# Fitting a helical minibinder to bacterial inorganic pyrophosphatase

A leucine at the head of an aspartate-rich loop marks this site on bacterial inorganic pyrophosphatase, a greasy spot in largely charged surroundings. The binder was a 78-residue, three-helix miniprotein, and each design modified the incumbent, the best so far. All structures and effects on binding came from prediction, not laboratory measurement.

Target sequence: MDISKIKIGEVPNKLNAVIEIPYGSNIKYELDKESGAIMVDRVMYSAMFYPANYGFIPNTLADDGDPIDVLVLNEYPIQAGAVIPCRLIGVLLMEDESGMDEKLLAVPVSKIDPRYDDIKTLNDLPKASLDKIKNFFETYKMLEPNKWVKVKEFAGIEKASEILENSIKNYK

Starting binder: DYKPFLLKLILRKMRRAMYELLANPDLDPGVRAEAEATLRTLNRMARENYDERRRYEAKYGSRAAEEMASAARAALNQ

Structure prediction before any mutation:
């Protein structure tokens, strides 16, 4: 799979996310670009499972020099390496030992999963779901040496779109 | 080898410096054009650097890559 050929889509309503860690997994996968294989990278230190499908938006350049991260908030595991079209609903702002670390928040587009059609913004999600995501990221690195996370806040679609559009522009 | 991971940190610093320079609304247009060209080069280098770090991770695993990232952070402070 050539990640560079995956179209980003249209901000904010149709974004292609490449999944690396399925919902409910504590196994990190990596796409090996040379072979095209999906490799098991490691079992995470934390006993906690990922509360969302975790991946990245291809062909983006975030502040830290990596592609921008995304959480696709459907509660079914999506196979690592799969590309899912989703739409943006917000962003989790956080910082770690390497600097600012933003996690875009998205839901599948209606064609893929119409159950999220009524979720327009983060305020349409149960508070407990947002609290679970926040708690996960506050704690998931606690057992890793010399690593820390400070979760700052959730922000809306406008901030999320600005961050994503900047990361698209910076990639060019 | 930690060199690709050190380059990640150096490129981030250089890119931030360019963004800070470009944030000045009174910046001379010629200096602005040069800074924008430099930033495009630095961003391309950052994209290539990400691919190199991913190749290292694929070959040696993410724990080895994290050890190199830690060594790079330590080296940057020397």
């Amino acid at each position: 799979m050539d990640i560079s050929k995956i179209k980003i889509g249209e901000v904010p309503n149709k974004l292609n996310a490449v999944i690396e860690i399925p919902y409910g997994s504590n196994i990190k996968y990596e796409l090996d670009k040379e072979s095209g294989a999906i490799m098991v990278d490691r079992v995470m230190y934390s006993a906690m499972f990922y509360p969302a499908n975790y991946g990245f938006i291809p062909n983006t350049l975030a502040d830290d020099g990596d592609p921008i991260d995304v959480l696709v908030l459907n509660e079914y595991p999506i196979q690592a390496g799969a590309v899912i079209p989703c739409r943006l609903i917000g962003v989790l702002l956080m910082e770690d030992e390497s600097g600012m670390d933003e996690k875009l928040l998205a839901v599948p587009v209606s064609k893929i999963d119409p159950r999220y059609d009524d979720i327009k913004t983060l305020n349409d999600l149960p508070k407990a779901s947002l609290d679970k995501i926040k708690n996960f990221f506050e704690t998931y690195k606690m057992l890793e040496p010399n690593k820390w996370v400070k979760v700052k806040e959730f922000a809306g679609i406008e901030k999320a779109s600005e961050i994503l559009e900047n990361s698209i522009k910076n990639y060019k | 080898d930690y060199k690709p991971f050190l380059l990640k940190l150096i490129l981030r610093k250089m890119r931030r410096a360019m963004y800070e320079l470009l944030a000045n609304p009174d910046l001379d247009p010629g200096v602005r054009a040069e800074a924008e060209a430099t930033l495009r080069t630095l961003n391309r280098m950052a994209r290539e650097n990400y691919d190199e770090r991913r190749r290292y991770e694929a070959k040696y695993g993410s724990r080895a890559a994290e050890e190199m990232a830690s060594a790079a952070r330590a080296a940057l402070n020397q």

## Design 1

Ala46Tyr and Glu57Arg changed the binder's second helix, where Ala46 rested on target Leu61 and Glu57 lay near target Glu30. In the model, they made the binder far less sticky. Arg57 paired with Glu30, while Tyr46 reached the target's Asp63 and Gly65 backbone. Binder Lys8 and Arg12 lost salt bridges, suggesting that the ring crowded the acidic loop.

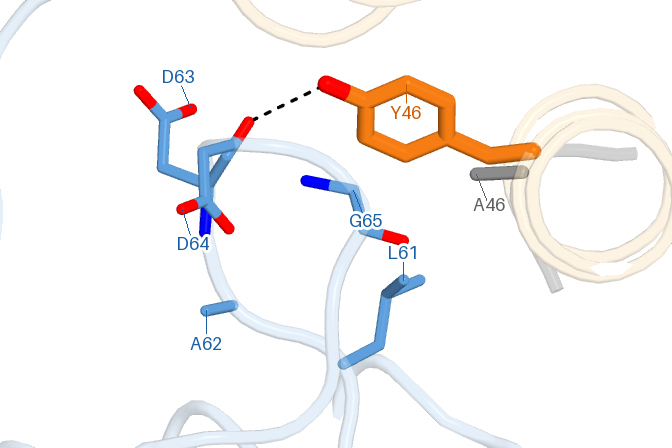
Ala46Tyr beside target Leu61 to Gly65, with the old side chain gray, the new one orange and target residues blue. The close-ups each come from a single predicted structure, whose polar contacts are dashed; only those that persist from model to model count as bonds in the text.

## Design 2

Arg12His, Ala46Val and Glu57Pro replaced a salt bridge to target Asp63, the contact with target Leu61 and the charge near target Glu30. Predicted binding came out far weaker. No reliable placement emerged; lost charge, added bulk or a proline-disrupted helix could each have contributed.

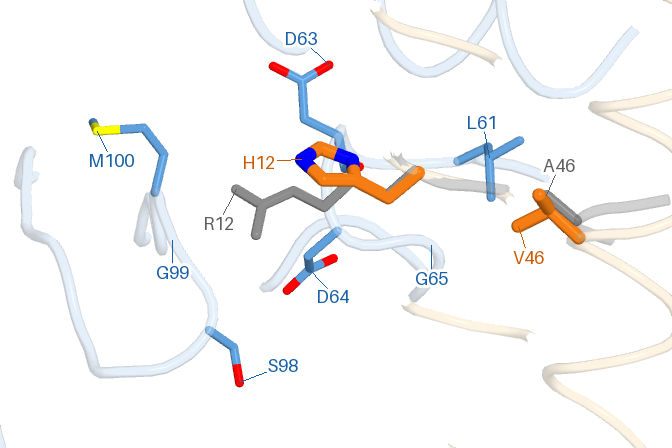
Arg12His and Ala46Val near target Leu61, Asp63 and Ser98.

## Design 3

Tyr19Ser removed a first-helix hydrogen bond to target Asn170, while Ser70Thr changed a third-helix residue without steady contacts. My expectation from the model was stronger binding, and this became the incumbent. Neither new residue held the target, so the contacts did not explain the gain.

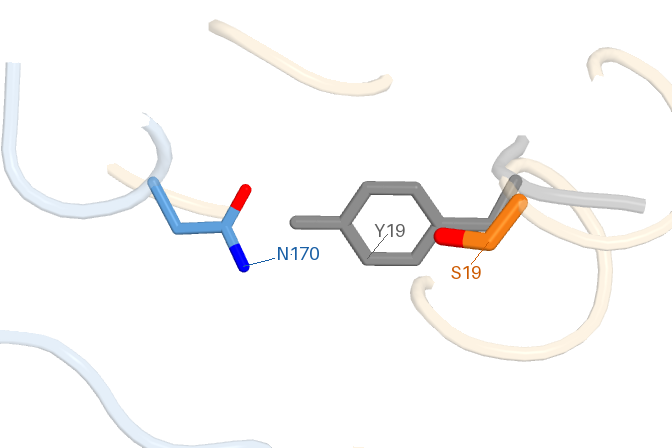
Tyr19Ser beside target Asn170.

## Design 4

Glu57Arg came with Lys59Arg and Ala64Glu, both off the interface. Glu57 had bridged to target Arg42 while lying near the acidic Glu30 and Asp41. The changes left the modelled binder about as sticky as before. Arg57 only grazed those acids, perhaps exchanging one mixed environment for another.

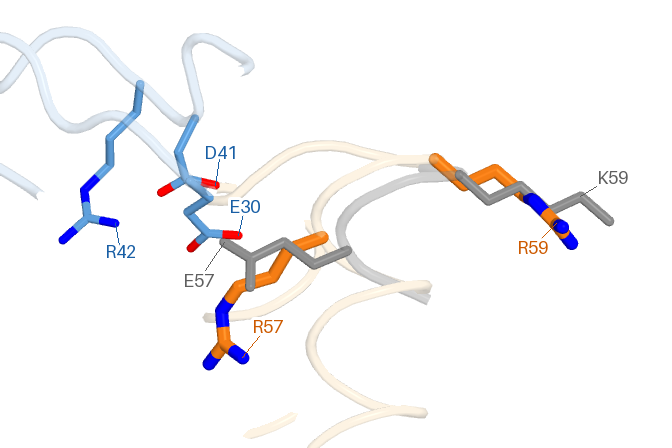
Glu57Arg and Lys59Arg, with target Glu30, Asp41 and Arg42.

## Design 5

Glu57Arg was joined by Ser62Ala and Arg73Tyr, third-helix positions that had touched target Arg42 and Glu97, respectively. Computed binding roughly equalled the incumbent's. Arg57 bridged to target Glu30 and Asp41 but approached the positive Lys28 and Arg42, a possible offset. Ala62 and Tyr73 made only glancing contact.

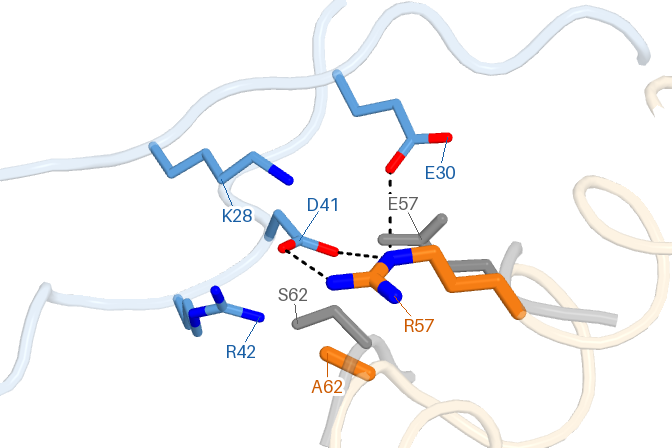
Glu57Arg and Ser62Ala among target Lys28, Glu30, Asp41 and Arg42.

## Design 6

Asp1Ser and Lys59Arg, both clear of the target, accompanied Ser62Ala, where serine had leaned on target Arg42. I read the prediction as essentially unchanged binding. Ala62 fitted against target Asp41 and Arg42, suggesting that the hydroxyl was dispensable.

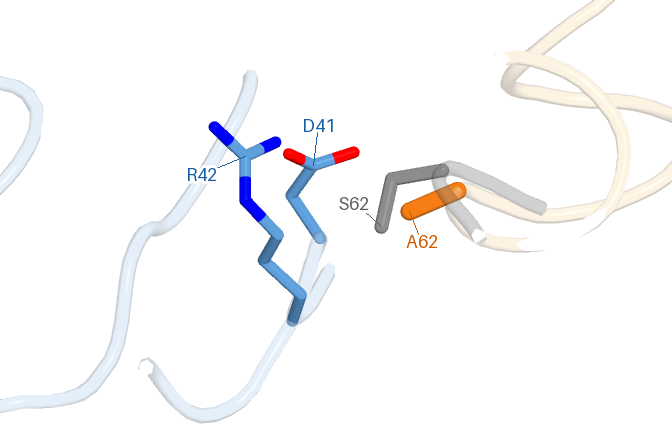
Ser62Ala beside target Asp41 and Arg42.

## Design 7

Arg12His, Asn43Asp and Ser62Lys altered all three helices. Arg12 and Asn43 had hydrogen-bonded to the target backbone at Ser98 and Asn170, respectively, and Ser62 had touched target Arg42. The modelled binder became far less sticky. His12 kept a backbone bond to Ser98, Asp43 lost its hydrogen bond, and Lys62 merely brushed target Glu30. Making the binder more negative beside the acidic loop plausibly hurt.

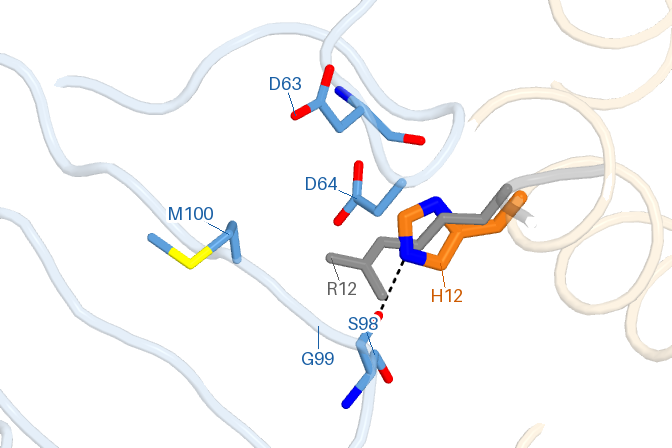
Arg12His near target Asp63, Asp64 and Ser98.

## Design 8

Thr38Ile and Asn77Thr, neither at a contact, joined Glu57Arg, again replacing the bridge to target Arg42. Predicted binding came out about level with the incumbent. Arg57 paired with target Glu30 and Asp41, but binder Arg53 lost its bond to the target's Gly65 backbone, possibly cancelling any benefit.

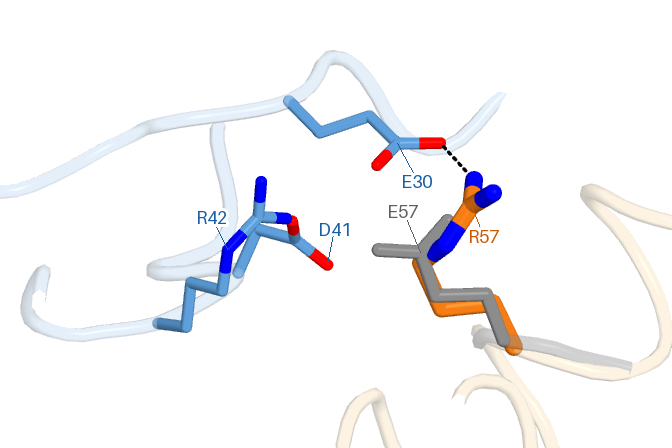
Glu57Arg facing target Glu30, Asp41 and Arg42.

## Design 9

Ser62Ala and Arg73Tyr revisited the contacts with target Arg42 and Glu97, alongside Ala65Pro, off the interface. My reading was that predicted binding hardly moved. Ala62 bonded to target Asp41 through its backbone and Tyr73 lost touch. Binder Arg12 gained a bridge to target Asp96, evidently not enough to lift this combination.

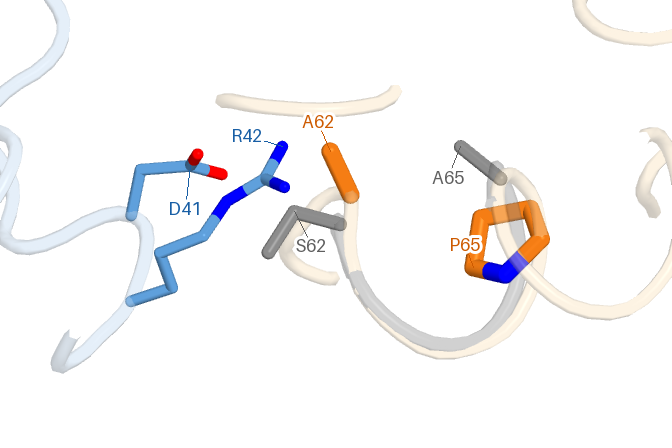
Ser62Ala and Ala65Pro, with target Asp41 and Arg42.

## Design 10

Thr38Ile and Ala65Pro, both at noncontacting positions, accompanied Glu57Arg at the target's Glu30, Asp41 and Arg42 cluster. They made the modelled binder stickier, and all three were carried forward. Arg57 bridged to Glu30 and lay against Asp41, while binder Arg12 engaged target Asp96 and the Met100 backbone. Each change had appeared before without a gain, so the combination probably mattered.

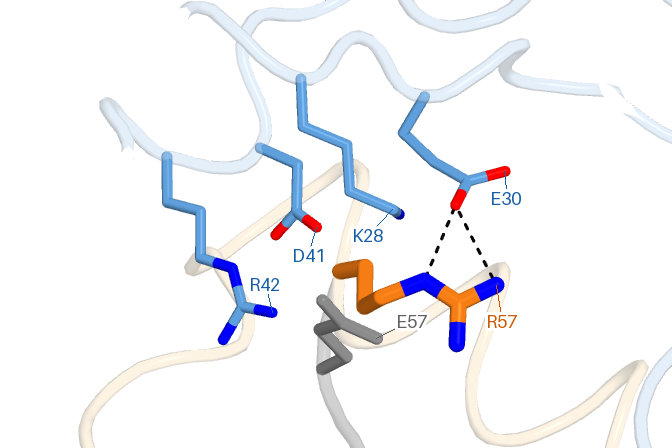
Arg57, from Glu57Arg, among target Lys28, Glu30, Asp41 and Arg42.

## Design 11

Arg57Leu, Ser62Val and Glu67Asp replaced residues that now bonded to target Glu30, Asp41 and Tyr45, respectively. Computed binding came out far weaker than the incumbent's. The binder shifted: Leu57 lost contact, Val62 met target Leu31, and binder Arg54 lost its bridge to Glu30. Those polar contacts had probably helped set the orientation.

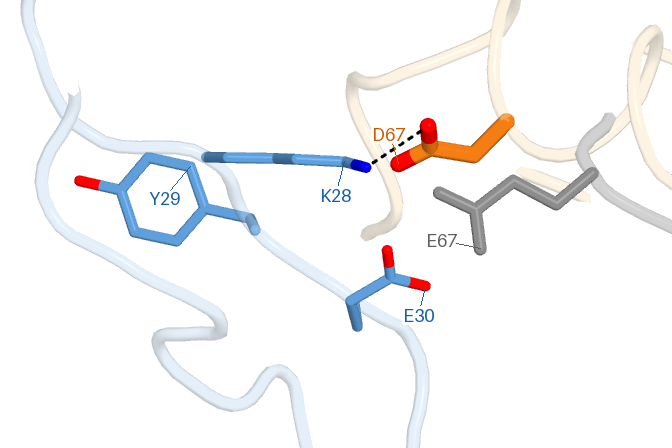
Glu67Asp near target Lys28, Tyr29 and Glu30, with the old binder laid onto the new pose.

## Design 12

Lys8Arg, Arg12Glu and Ala58Phe changed two salt-bridge partners, of target Asp66 and Asp96 respectively, and a contact with target Asp32. I expected much weaker binding from the model. Arg8 bonded only to the target's Asp64 backbone, Phe58 also reached target Met39, and Glu12 scarcely touched anything. An acid among so many aspartates was the likeliest problem.

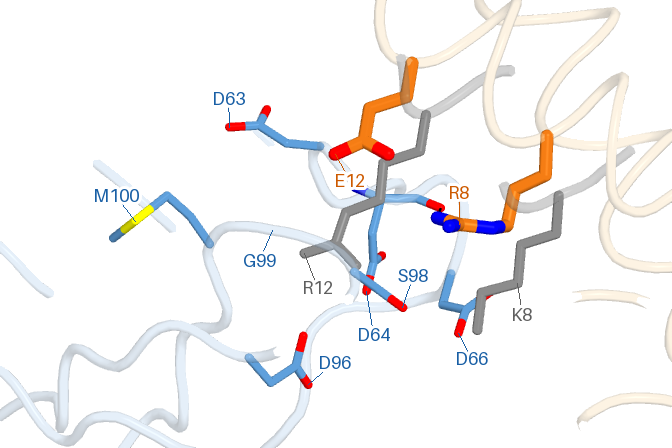
Arg12Glu and Lys8Arg near target Asp63, Asp64, Asp66 and Asp96.

## Design 13

Arg55Phe and Gly61Glu changed residues that grazed target Glu34 and Asp41, respectively. The modelled binder became less sticky. Phe55 settled against Glu34, while Glu61, in the loop before the third helix, pressed its negative charge against Asp41. Repulsion or the loss of glycine's flexibility could explain the decline.

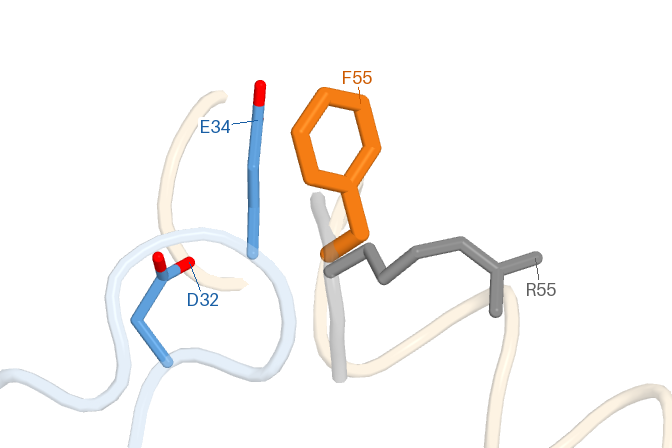
Arg55Phe beside target Asp32 and Glu34.

## Design 14

Arg15Met, Ala46Leu and Arg63Pro altered both a pair of contacts with target Leu61 and Arg63's hydrogen bonds to target Val43 and Tyr45. Arg15 had also bonded to the target's Ala62 and Asp63 backbone. Predicted binding came out far weaker. Met15 and Pro63 lost contact, unable to replace arginine's hydrogen bonds, and Leu46 extended to target Gly65, perhaps crowding the loop again.

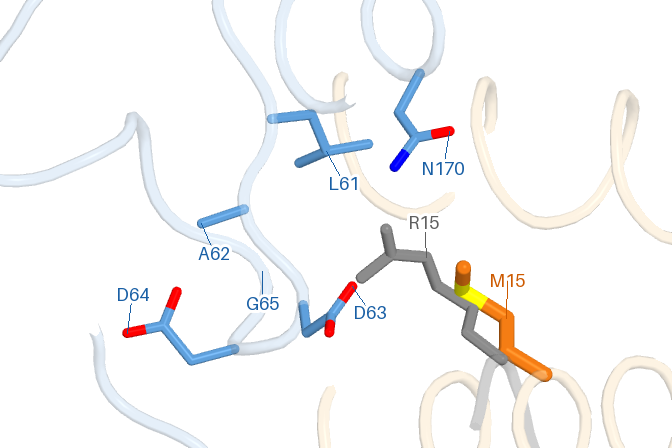
Arg15Met near target Leu61, Ala62 and Asp63.

## Design 15

Leu9Phe, Tyr50Phe and Arg54Val came together. Leu9 had skimmed target Ser98, Tyr50 had covered target Ile3, Asp66 and Pro67, and Arg54 had bridged to target Glu30. I took the prediction to mean weaker binding. Phe9 stayed peripheral and Phe50 retained Asp66 and Pro67. Val54 lost the bridge and backbone hydrogen bonds, probably the main cost.

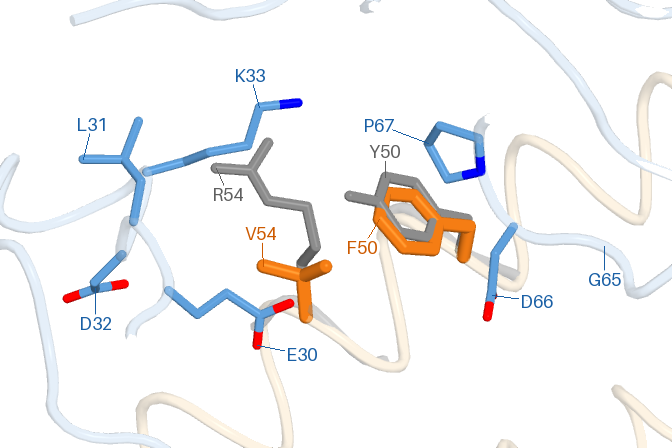
Arg54Val and Tyr50Phe near target Glu30, Asp66 and Pro67.

## Design 16

Arg55Gln, Ala58Ser and Arg73Glu changed residues touching target Glu34, Asp32 and Ser98, respectively. The modelled binder was about as sticky as before. Ser58 added a hydrogen bond to Asp32 while Gln55 and Glu73 lost contact, suggesting a tolerant rim.

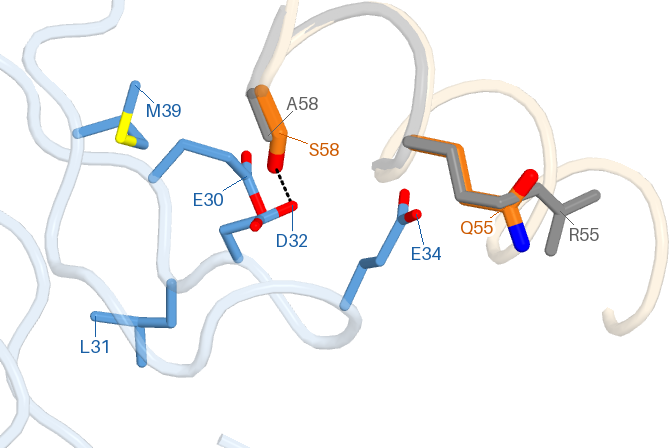
Ala58Ser and Arg55Gln near target Asp32 and Glu34.

## Design 17

Asp1Ser and Lys59Arg, away from the target, joined Arg73Tyr, which replaced a hydrogen-bond partner of target Ser98. Predicted binding came out stronger, and all three were kept. None of the new residues held the target, so the contacts offered no explanation.

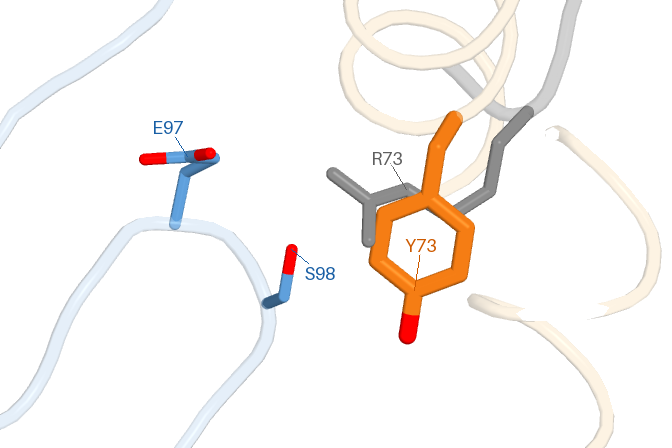
Arg73Tyr near target Glu97 and Ser98.

## What the target wants

Design 17 was the best overall, predicted to bind far better than the start, with a confidently modelled interface. It carried Asp1Ser, Tyr19Ser, Thr38Ile, Glu57Arg, Lys59Arg, Ala65Pro, Ser70Thr and Arg73Tyr.

Final binder: SYKPFLLKLILRKMRRAMSELLANPDLDPGVRAEAEAILRTLNRMARENYDERRRYRARYGSRAPEEMATAAYAALNQ

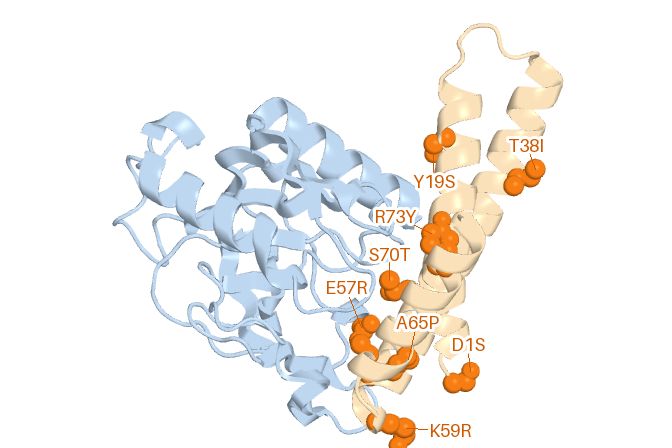
The final complex, with the target pale blue, the binder pale orange and side chains that differ from the start as orange spheres.

Changes always came in groups, so individual preferences remain inferences. The predictions favored long, positive binder side chains facing the target's acids and backbone: Lys8 and Arg53 at Asp66, Arg12 at Asp96, Arg15 along the acidic loop, and Arg54 and Arg57 at Glu30. They also favored a small binder residue at position 46 against target Leu61, and serine or alanine at 62 beside target Asp41. Binder Tyr50 covered target Pro67, while binder Arg63 and Glu67 hydrogen-bonded to target Tyr45.

The predictions argued against enlarging binder positions 46 or 62, replacing the arginines at 12, 15, 54 or 63, and placing an acid at 12 or 61, where the target already carries negative charge.